# Nanobody variants against an acyl-homoserine-lactone synthase

A binder at this site had to cover exposed hydrophobic side chains while accommodating the aspartates and amides scattered among them, groups that are costly to remove from water without a new partner. The target was an acyl-homoserine-lactone synthase from Sphingomonadaceae, and the site consisted mostly of loops bordered by helices. All structures and outcomes described here came from computational prediction, and none from experiment.

Target sequence: MIHVIDTHMASANRPLLQSMFADRKRLFVDLFGWDVPVVDGRYEIDQFDNSHTVYLIVADDDGGHAASIRLFPSTQPHMLGTLFPHLCPLGVPVDDGTWESSRLCLPQRHGAERRRLLRNMLFTAMVDVAIERGIERYTGVIPDPFRKEVLAMGWQAEALGPAVRIPGGPIGAFLIHVGADTPERLRWTGVYPQAADQVSA

Starting nanobody (VHH): ELQLVESGGGLVQAGGSLTVSCAASGFTFSYYAMGWSRQAPGKERELVAAITGGGFGLYADTVKGRFTISRDNAKNTLYLQMNSLKPEDTAMYYCAKVEHSGMKLILYWGQGTQVTVSG

Predicted complex (target, then binder):
Amino acid sequence: MIHVIDTHMASANRPLLQSMFADRKRLFVDLFGWDVPVVDGRYEIDQFDNSHTVYLIVADDDGGHAASIRLFPSTQPHMLGTLFPHLCPLGVPVDDGTWESSRLCLPQRHGAERRRLLRNMLFTAMVDVAIERGIERYTGVIPDPFRKEVLAMGWQAEALGPAVRIPGGPIGAFLIHVGADTPERLRWTGVYPQAADQVSA
Amino acid sequence: ELQLVESGGGLVQAGGSLTVSCAASGFTFSYYAMGWSRQAPGKERELVAAITGGGFGLYADTVKGRFTISRDNAKNTLYLQMNSLKPEDTAMYYCAKVEHSGMKLILYWGQGTQVTVSG
């Protein structure tokens, strides 16, 4: 089951959010070695977890965190604009219709096939949220090998600049355009579910 | 200029309660996660509670259920309500602004306020 969590829903979803922050620490700090804020060696947070943040979370059957991604408006101080503007030689995209995605959390405990399915569920939810909320574009900063995958999924997407090497490997920025045709474009590559498999409006 | 000024520390009996607070200035308070770090004698400073800019609190196991972190973004003030205090909670408590540069952790601290739990 997938949850769309705005700030006002945080209290009602405390166990789910707490388990998400714990999984973020396990993935980004323990496995990837990122030097980012950690509470009690258990929970990873940063300055972009604030009142403007929206979380997309897939819950396990027992209600715990299975996978998540973070969405953030470009009109507020955000990662690309404040930490990585040099990845965008032609300027960082900023407007009401542009949101940043970050912290795609696919825990290693799931195995490769399950992580791919969870990723596709999160990308489907991103598209659905964008259509529902009038979001026209998503940006992000990711490792370049994964950026190449994202750019090849069939949606209208582009690199915002060349990859830049940092400790841990090359990273680069992307821009994804979301419109009414995006679900069909992603069905072609198997990311968005087939129309016959959908059960909700 | 960034300033973090803690207050409200003092001597308290084991089992008692205390609230410490932090007045923040020199940055847009609501944009940042904030936290409380503590340093007991002979120990390293540790972040025992943090709160997102949106008000979601996270806690170390040693304080979970006893401490409550909160913030008032309109007053640029961070709070830590400490209940059921134990002698092991004796430490200098520091208000922390928590962020990263994308490449490394950045922490800013105030001068601290002493909490001493007797008994």

Residues were numbered sequentially along each chain, without an antibody numbering scheme. In the starting model, the binder's CDR3 lay along target Asp35, Val36 and Pro37 and reached Asp46 and Gln47. CDR2 met target Tyr43, Asp49 and the helical residues Arg14, Leu17 and Phe21, while CDR1 touched Gln47 and Pro77. The framework contacted target Val39, Asp40 and Arg42. Each mutant was made from, and compared with, the current lead, meaning the best design up to that point.

## 1. p.Leu58Ile

With p.Leu58Ile in CDR2, predicted affinity fell sharply. The binder's leucine had rested against target Phe21 and Tyr43, whereas the mutant could not be placed reliably. Isoleucine is equally hydrophobic but branches at the β-carbon, next to the backbone, a shape that may have fitted these aromatic rings poorly.

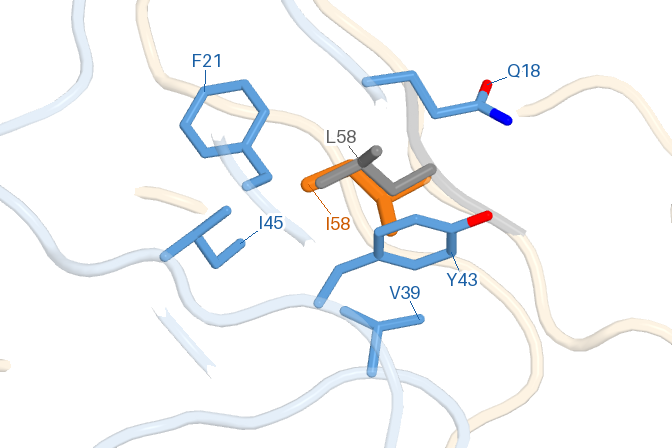
The p.Leu58Ile mutant is laid onto the earlier design's pose, with the old side chain gray, the new one orange and target residues, including Phe21 and Tyr43, blue. Only one of the repeated predictions is pictured each time, with dashes for its possible hydrogen bonds; a bond that most other predictions lack is treated as absent in the text.

## 2. p.Leu105Asp

The CDR3 substitution p.Leu105Asp brought a large fall in predicted affinity. Leu105 had packed against target Asp35 and Pro37, with backbone hydrogen bonding to Asp35. No dependable binding geometry emerged for the mutant, plausibly because a nonpolar contact had given way to a carboxylate beside an acidic target residue.

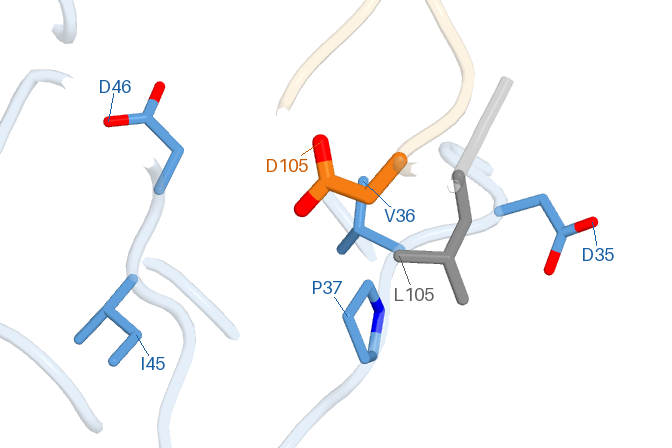
The p.Leu105Asp substitution is shown with target Asp35, Val36 and Pro37.

## 3. p.Gly102Phe

Predicted affinity fell steeply with p.Gly102Phe in CDR3. The glycine had only grazed target Leu83 and Phe84, and the mutant's placement was uncertain. Although those neighbors were hydrophobic, there may have been no room for a ring, or the loop may have needed glycine's backbone freedom.

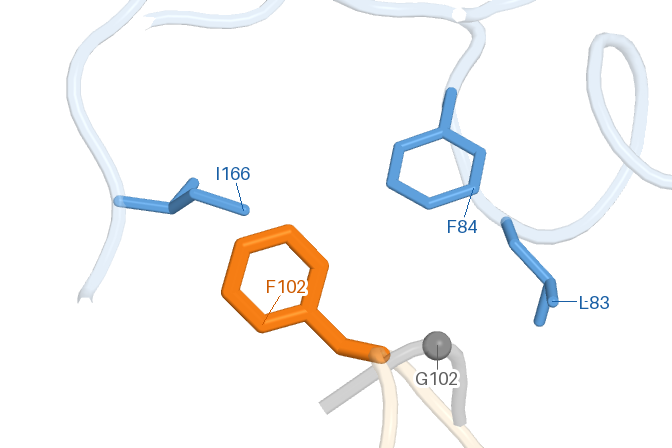
Target Leu83, Phe84 and Ile166 are drawn around p.Gly102Phe.

## 4. p.Glu99Val

For p.Glu99Val, also in CDR3, predicted affinity fell far below that of the current lead. Glu99 had lain against target Gln47, but the valine mutant gave no trustworthy complex. Its short, β-branched side chain may have lacked the reach of glutamate or strained the loop.

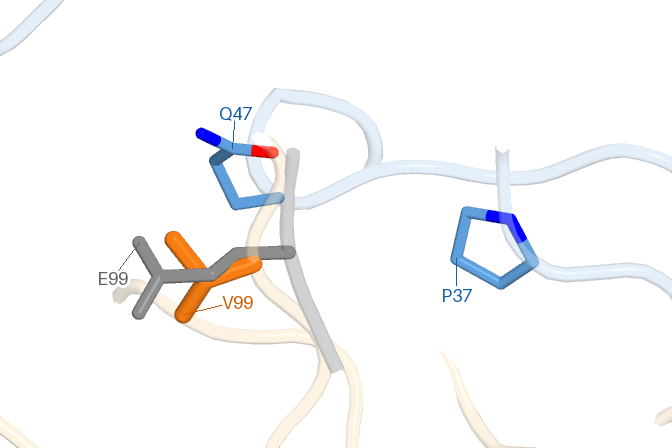
Target Pro37 and Gln47 appear beside p.Glu99Val.

## 5. p.Ser30Pro

In CDR1, p.Ser30Pro caused predicted affinity to fall markedly. Ser30 had made only marginal contact with target Asn50, so that contact hardly explained why the mutant lacked a reliable pose. Proline restricts the backbone and removes an amide hydrogen, which could have distorted the loop.

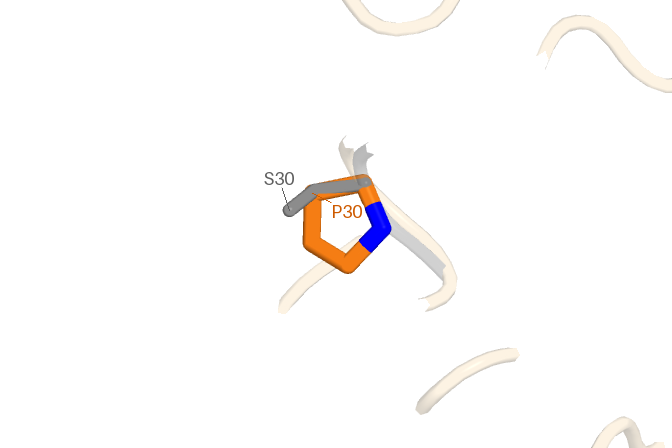
The p.Ser30Pro mutant is laid onto the earlier design's pose, with no target residue close enough to draw.

## 6. p.Ala33His

A large fall in predicted affinity followed p.Ala33His in CDR1. The alanine had sat in light contact with target Ile45, Asp46 and Gln47, and the mutant's binding mode was unresolved. An imidazole ring was probably too bulky for a position so close to this target loop.

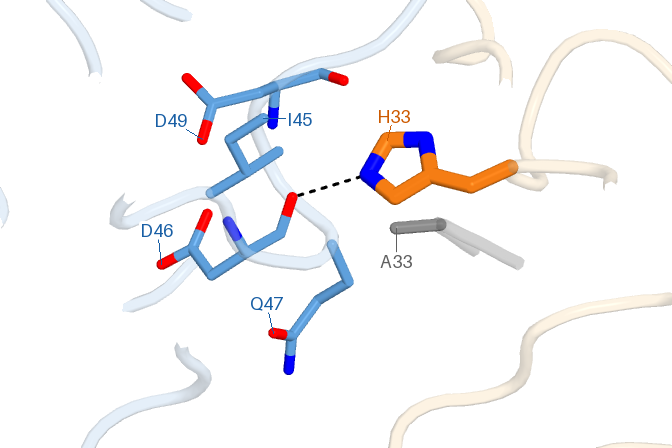
The p.Ala33His substitution is shown among target Ile45, Asp46, Gln47 and Asp49.

## 7. p.Leu105Phe

With p.Leu105Phe, predicted affinity fell heavily, leaving the starting design as the current lead. Leucine had combined packing on target Asp35 and Pro37 with backbone hydrogen bonding, whereas phenylalanine yielded no credible pose. Hydrophobicity alone seemed insufficient here, and the rigid ring may have held the two backbones apart.

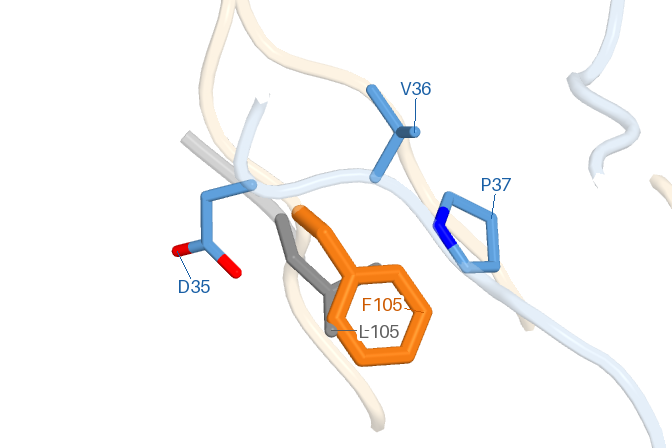
Target Asp35, Val36 and Pro37 are drawn beside p.Leu105Phe.

## 8. p.Glu99Leu

With p.Glu99Leu, predicted affinity rose sharply, and this mutant became the current lead. Leucine packed against target Gln47 just as glutamate had, so the partner stayed the same while the chemistry changed. Leucine probably kept enough reach while avoiding a partly buried negative charge near an acidic surface. Valine had also removed that charge and fared badly, which suggested that shape mattered too.

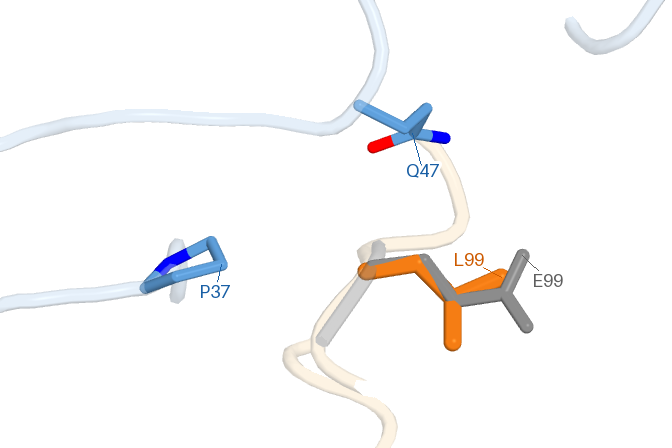
The p.Glu99Leu substitution is shown with target Pro37 and Gln47.

## 9. p.Tyr31Asn

Predicted affinity held roughly steady with p.Tyr31Asn in CDR1, and the substitution was not kept. Tyrosine had leaned on target Pro77, whereas asparagine only brushed Gln47, Asn50 and Pro77. Elsewhere, binder Met103 gained contact with target Val36 and lost it with Ile166. The aromatic contact apparently contributed little, or its loss was offset by these shifts.

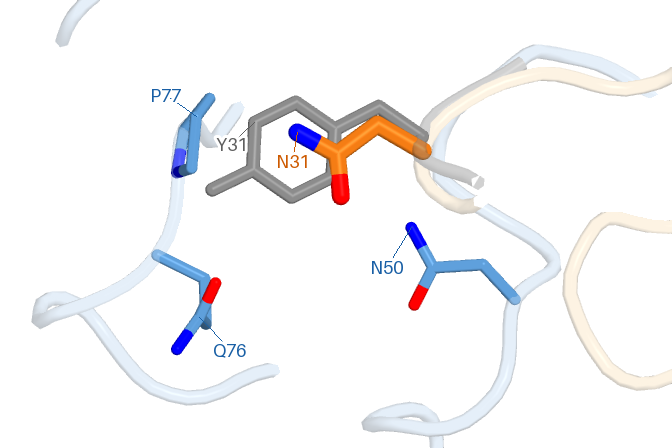
Target Asn50, Gln76 and Pro77 appear around p.Tyr31Asn.

## 10. p.Leu99Ile

The substitution p.Leu99Ile made predicted affinity fall, so Leu99 stayed. Both isomers packed against target Gln47, and the contacts alone did not separate them. Together with the valine result, this suggested that β-branching suited the position poorly.

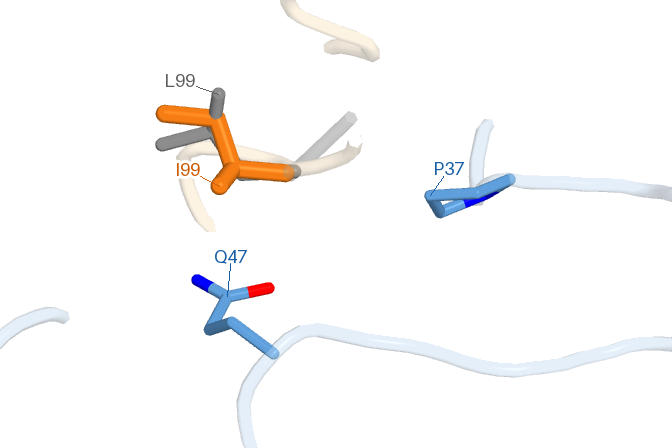
Target Pro37 and Gln47 are drawn next to p.Leu99Ile.

## 11. p.Leu105Ile

After p.Leu105Ile, predicted affinity was essentially unchanged, and the current lead was retained. Isoleucine preserved the backbone hydrogen bonding to target Asp35 and the packing against Asp35 and Pro37. It also reached target Val36, while binder Leu58 lost contact with target Val39. Unlike position 99, this position seemed to accept either isomer.

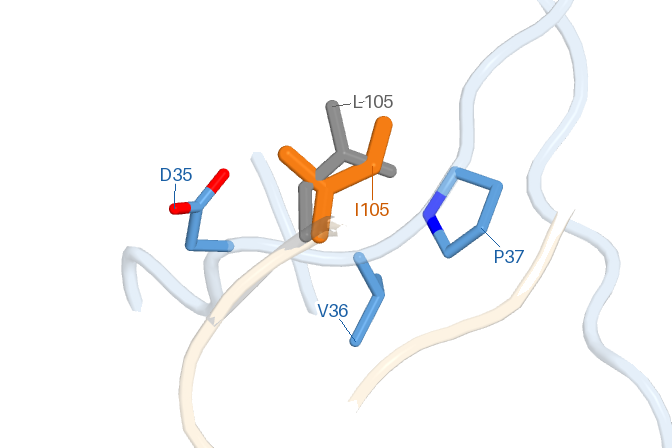
The p.Leu105Ile substitution is shown alongside target Asp35, Val36 and Pro37.

## 12. p.Thr52Asn

In CDR2, p.Thr52Asn led to a steep fall in predicted affinity. Thr52 had nestled against target Asp49, but no convincing complex was obtained with asparagine. The longer, more polar side chain may have spoiled that fit and disturbed the neighboring backbone hydrogen bond between binder Gly53 and target Asp49.

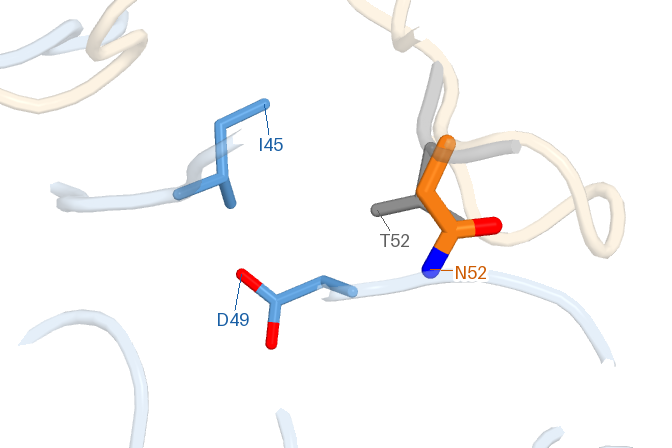
The p.Thr52Asn mutant is laid onto the earlier design's pose, beside target Ile45 and Asp49.

## 13. p.Leu107Glu

Predicted affinity rose with p.Leu107Glu in CDR3, which joined Leu99 in the current lead. Neither leucine nor glutamate made persistent contact with the target, although binder Met103 moved its packing from target Ile166 to Phe84. The contacts offered no direct explanation, but an indirect effect on the shape of CDR3 was possible.

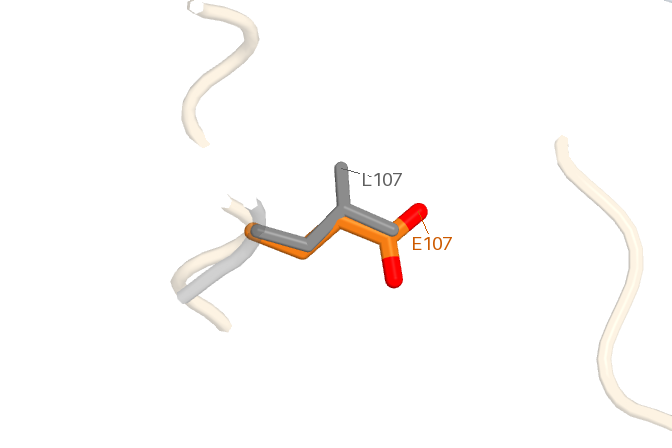
The p.Leu107Glu substitution is shown with no target residue near enough to draw.

## 14. p.Leu105Ala

The substitution p.Leu105Ala produced a rise in predicted affinity and was carried forward with Leu99 and Glu107. Alanine kept the backbone hydrogen bonding to target Asp35 and the packing against Asp35 and Pro37, and it added Val36. Binder Ala50 gained contact with target Val39. Meanwhile, binder Met103 lost its packing against target Trp34 and Phe84 and its backbone hydrogen bond to Asp35.

Position 105 therefore seemed to work mainly through its backbone. A methyl group may have allowed the chains to settle together more comfortably than leucine or isoleucine did, without the bulk of phenylalanine or the charge of aspartate.

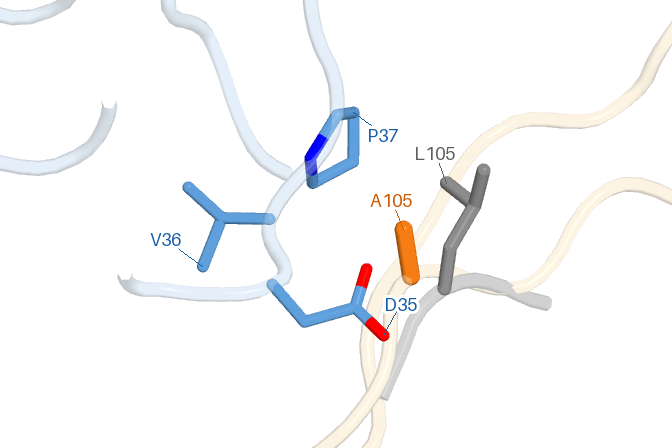
Target Asp35, Val36 and Pro37 appear beside p.Leu105Ala.

## 15. p.Gly102Val

With p.Gly102Val, predicted affinity fell a long way, and glycine was retained. Where glycine had skimmed target Leu83 and Phe84, valine packed against Phe84, and binder Met103 regained target Trp34. These added contacts did not account for the fall. As with phenylalanine, the side chain may have obstructed a loop conformation that glycine adopted easily.

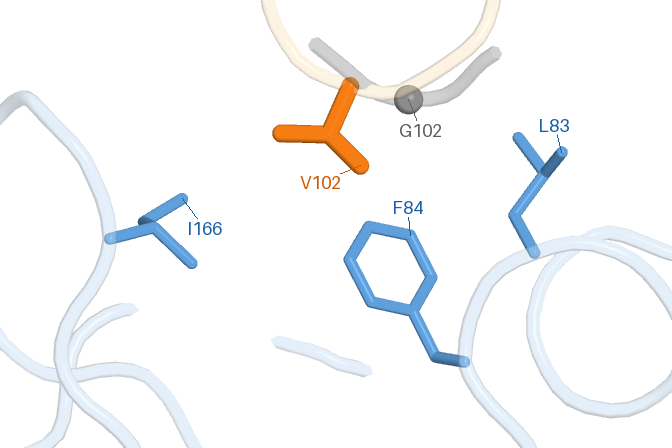
The p.Gly102Val substitution is shown with target Leu83, Phe84 and Ile166.

## 16. p.Lys104Ile

Predicted affinity fell sharply for p.Lys104Ile in CDR3, so the current lead stood. Lys104 had formed a salt bridge with target Asp35, and the mutant could not be positioned with confidence. Losing a complementary charge beside that carboxylate was the likeliest cause, though β-branching may also have affected the loop.

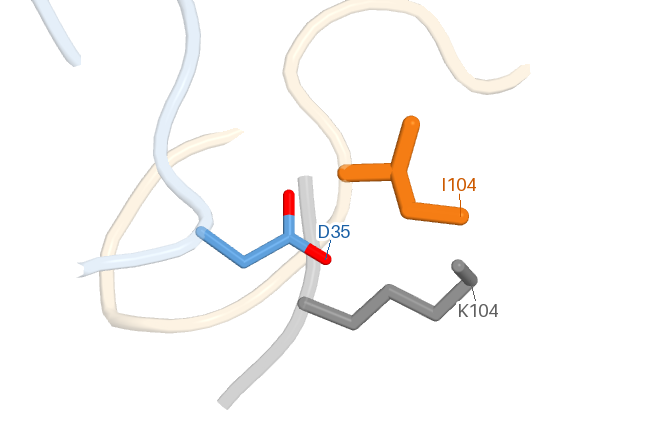
The p.Lys104Ile mutant is laid onto the earlier design's pose, next to target Asp35.

## The resulting design and the target's preferences

The best design overall carried p.Glu99Leu/p.Leu105Ala/p.Leu107Glu, all in CDR3. Its predicted affinity was far above that of the starting nanobody, and its interface was modelled with confidence.

Final sequence: ELQLVESGGGLVQAGGSLTVSCAASGFTFSYYAMGWSRQAPGKERELVAAITGGGFGLYADTVKGRFTISRDNAKNTLYLQMNSLKPEDTAMYYCAKVLHSGMKAIEYWGQGTQVTVSG

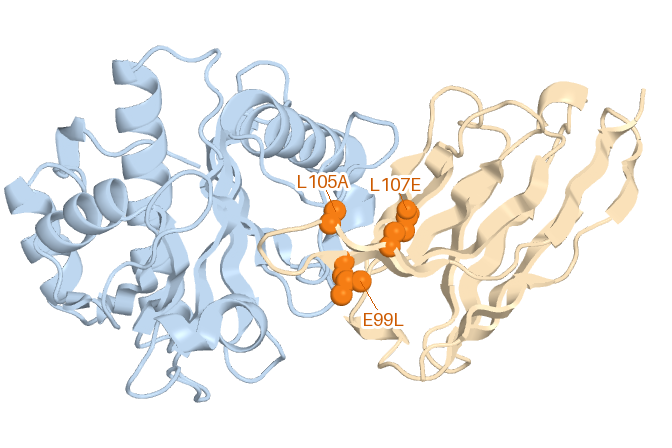
The whole final complex is shown with the target pale blue, the binder pale orange and the side chains that differ from the start as orange spheres.

The predictions favored a CDR3 that fitted closely against the target's acidic loop region. That meant leucine at binder position 99 against target Gln47, lysine at 104 paired with target Asp35, and a small nonpolar residue at 105 whose backbone bonded to the same aspartate. Glycine was preferred at 102, and glutamate over leucine at 107, away from steady contact. Binder His100 hydrogen-bonded to target Asp46 and Gln47 but was never varied.

Outside CDR3, the predictions favored keeping binder Leu58 against target Tyr43, binder Thr52 against target Asp49, and a small residue at 33. The binder's aromatic Phe56 covered the target's helical patch, its Gly53 and Gly57 made backbone hydrogen bonds to target Asp49 and Arg14 respectively, and its Asp61 paired with target Arg42, although none of these four was tested. Position 31 tolerated either tyrosine or asparagine.

The changes to avoid in the binder, according to the predictions, were β-branched residues at 58 and 99, added bulk at 33 and 102, an aromatic or acidic residue at 105, proline at 30, asparagine at 52, and a hydrophobic replacement for Lys104. Extra hydrophobic surface appeared to help only where its shape suited both the binder's loop and the target.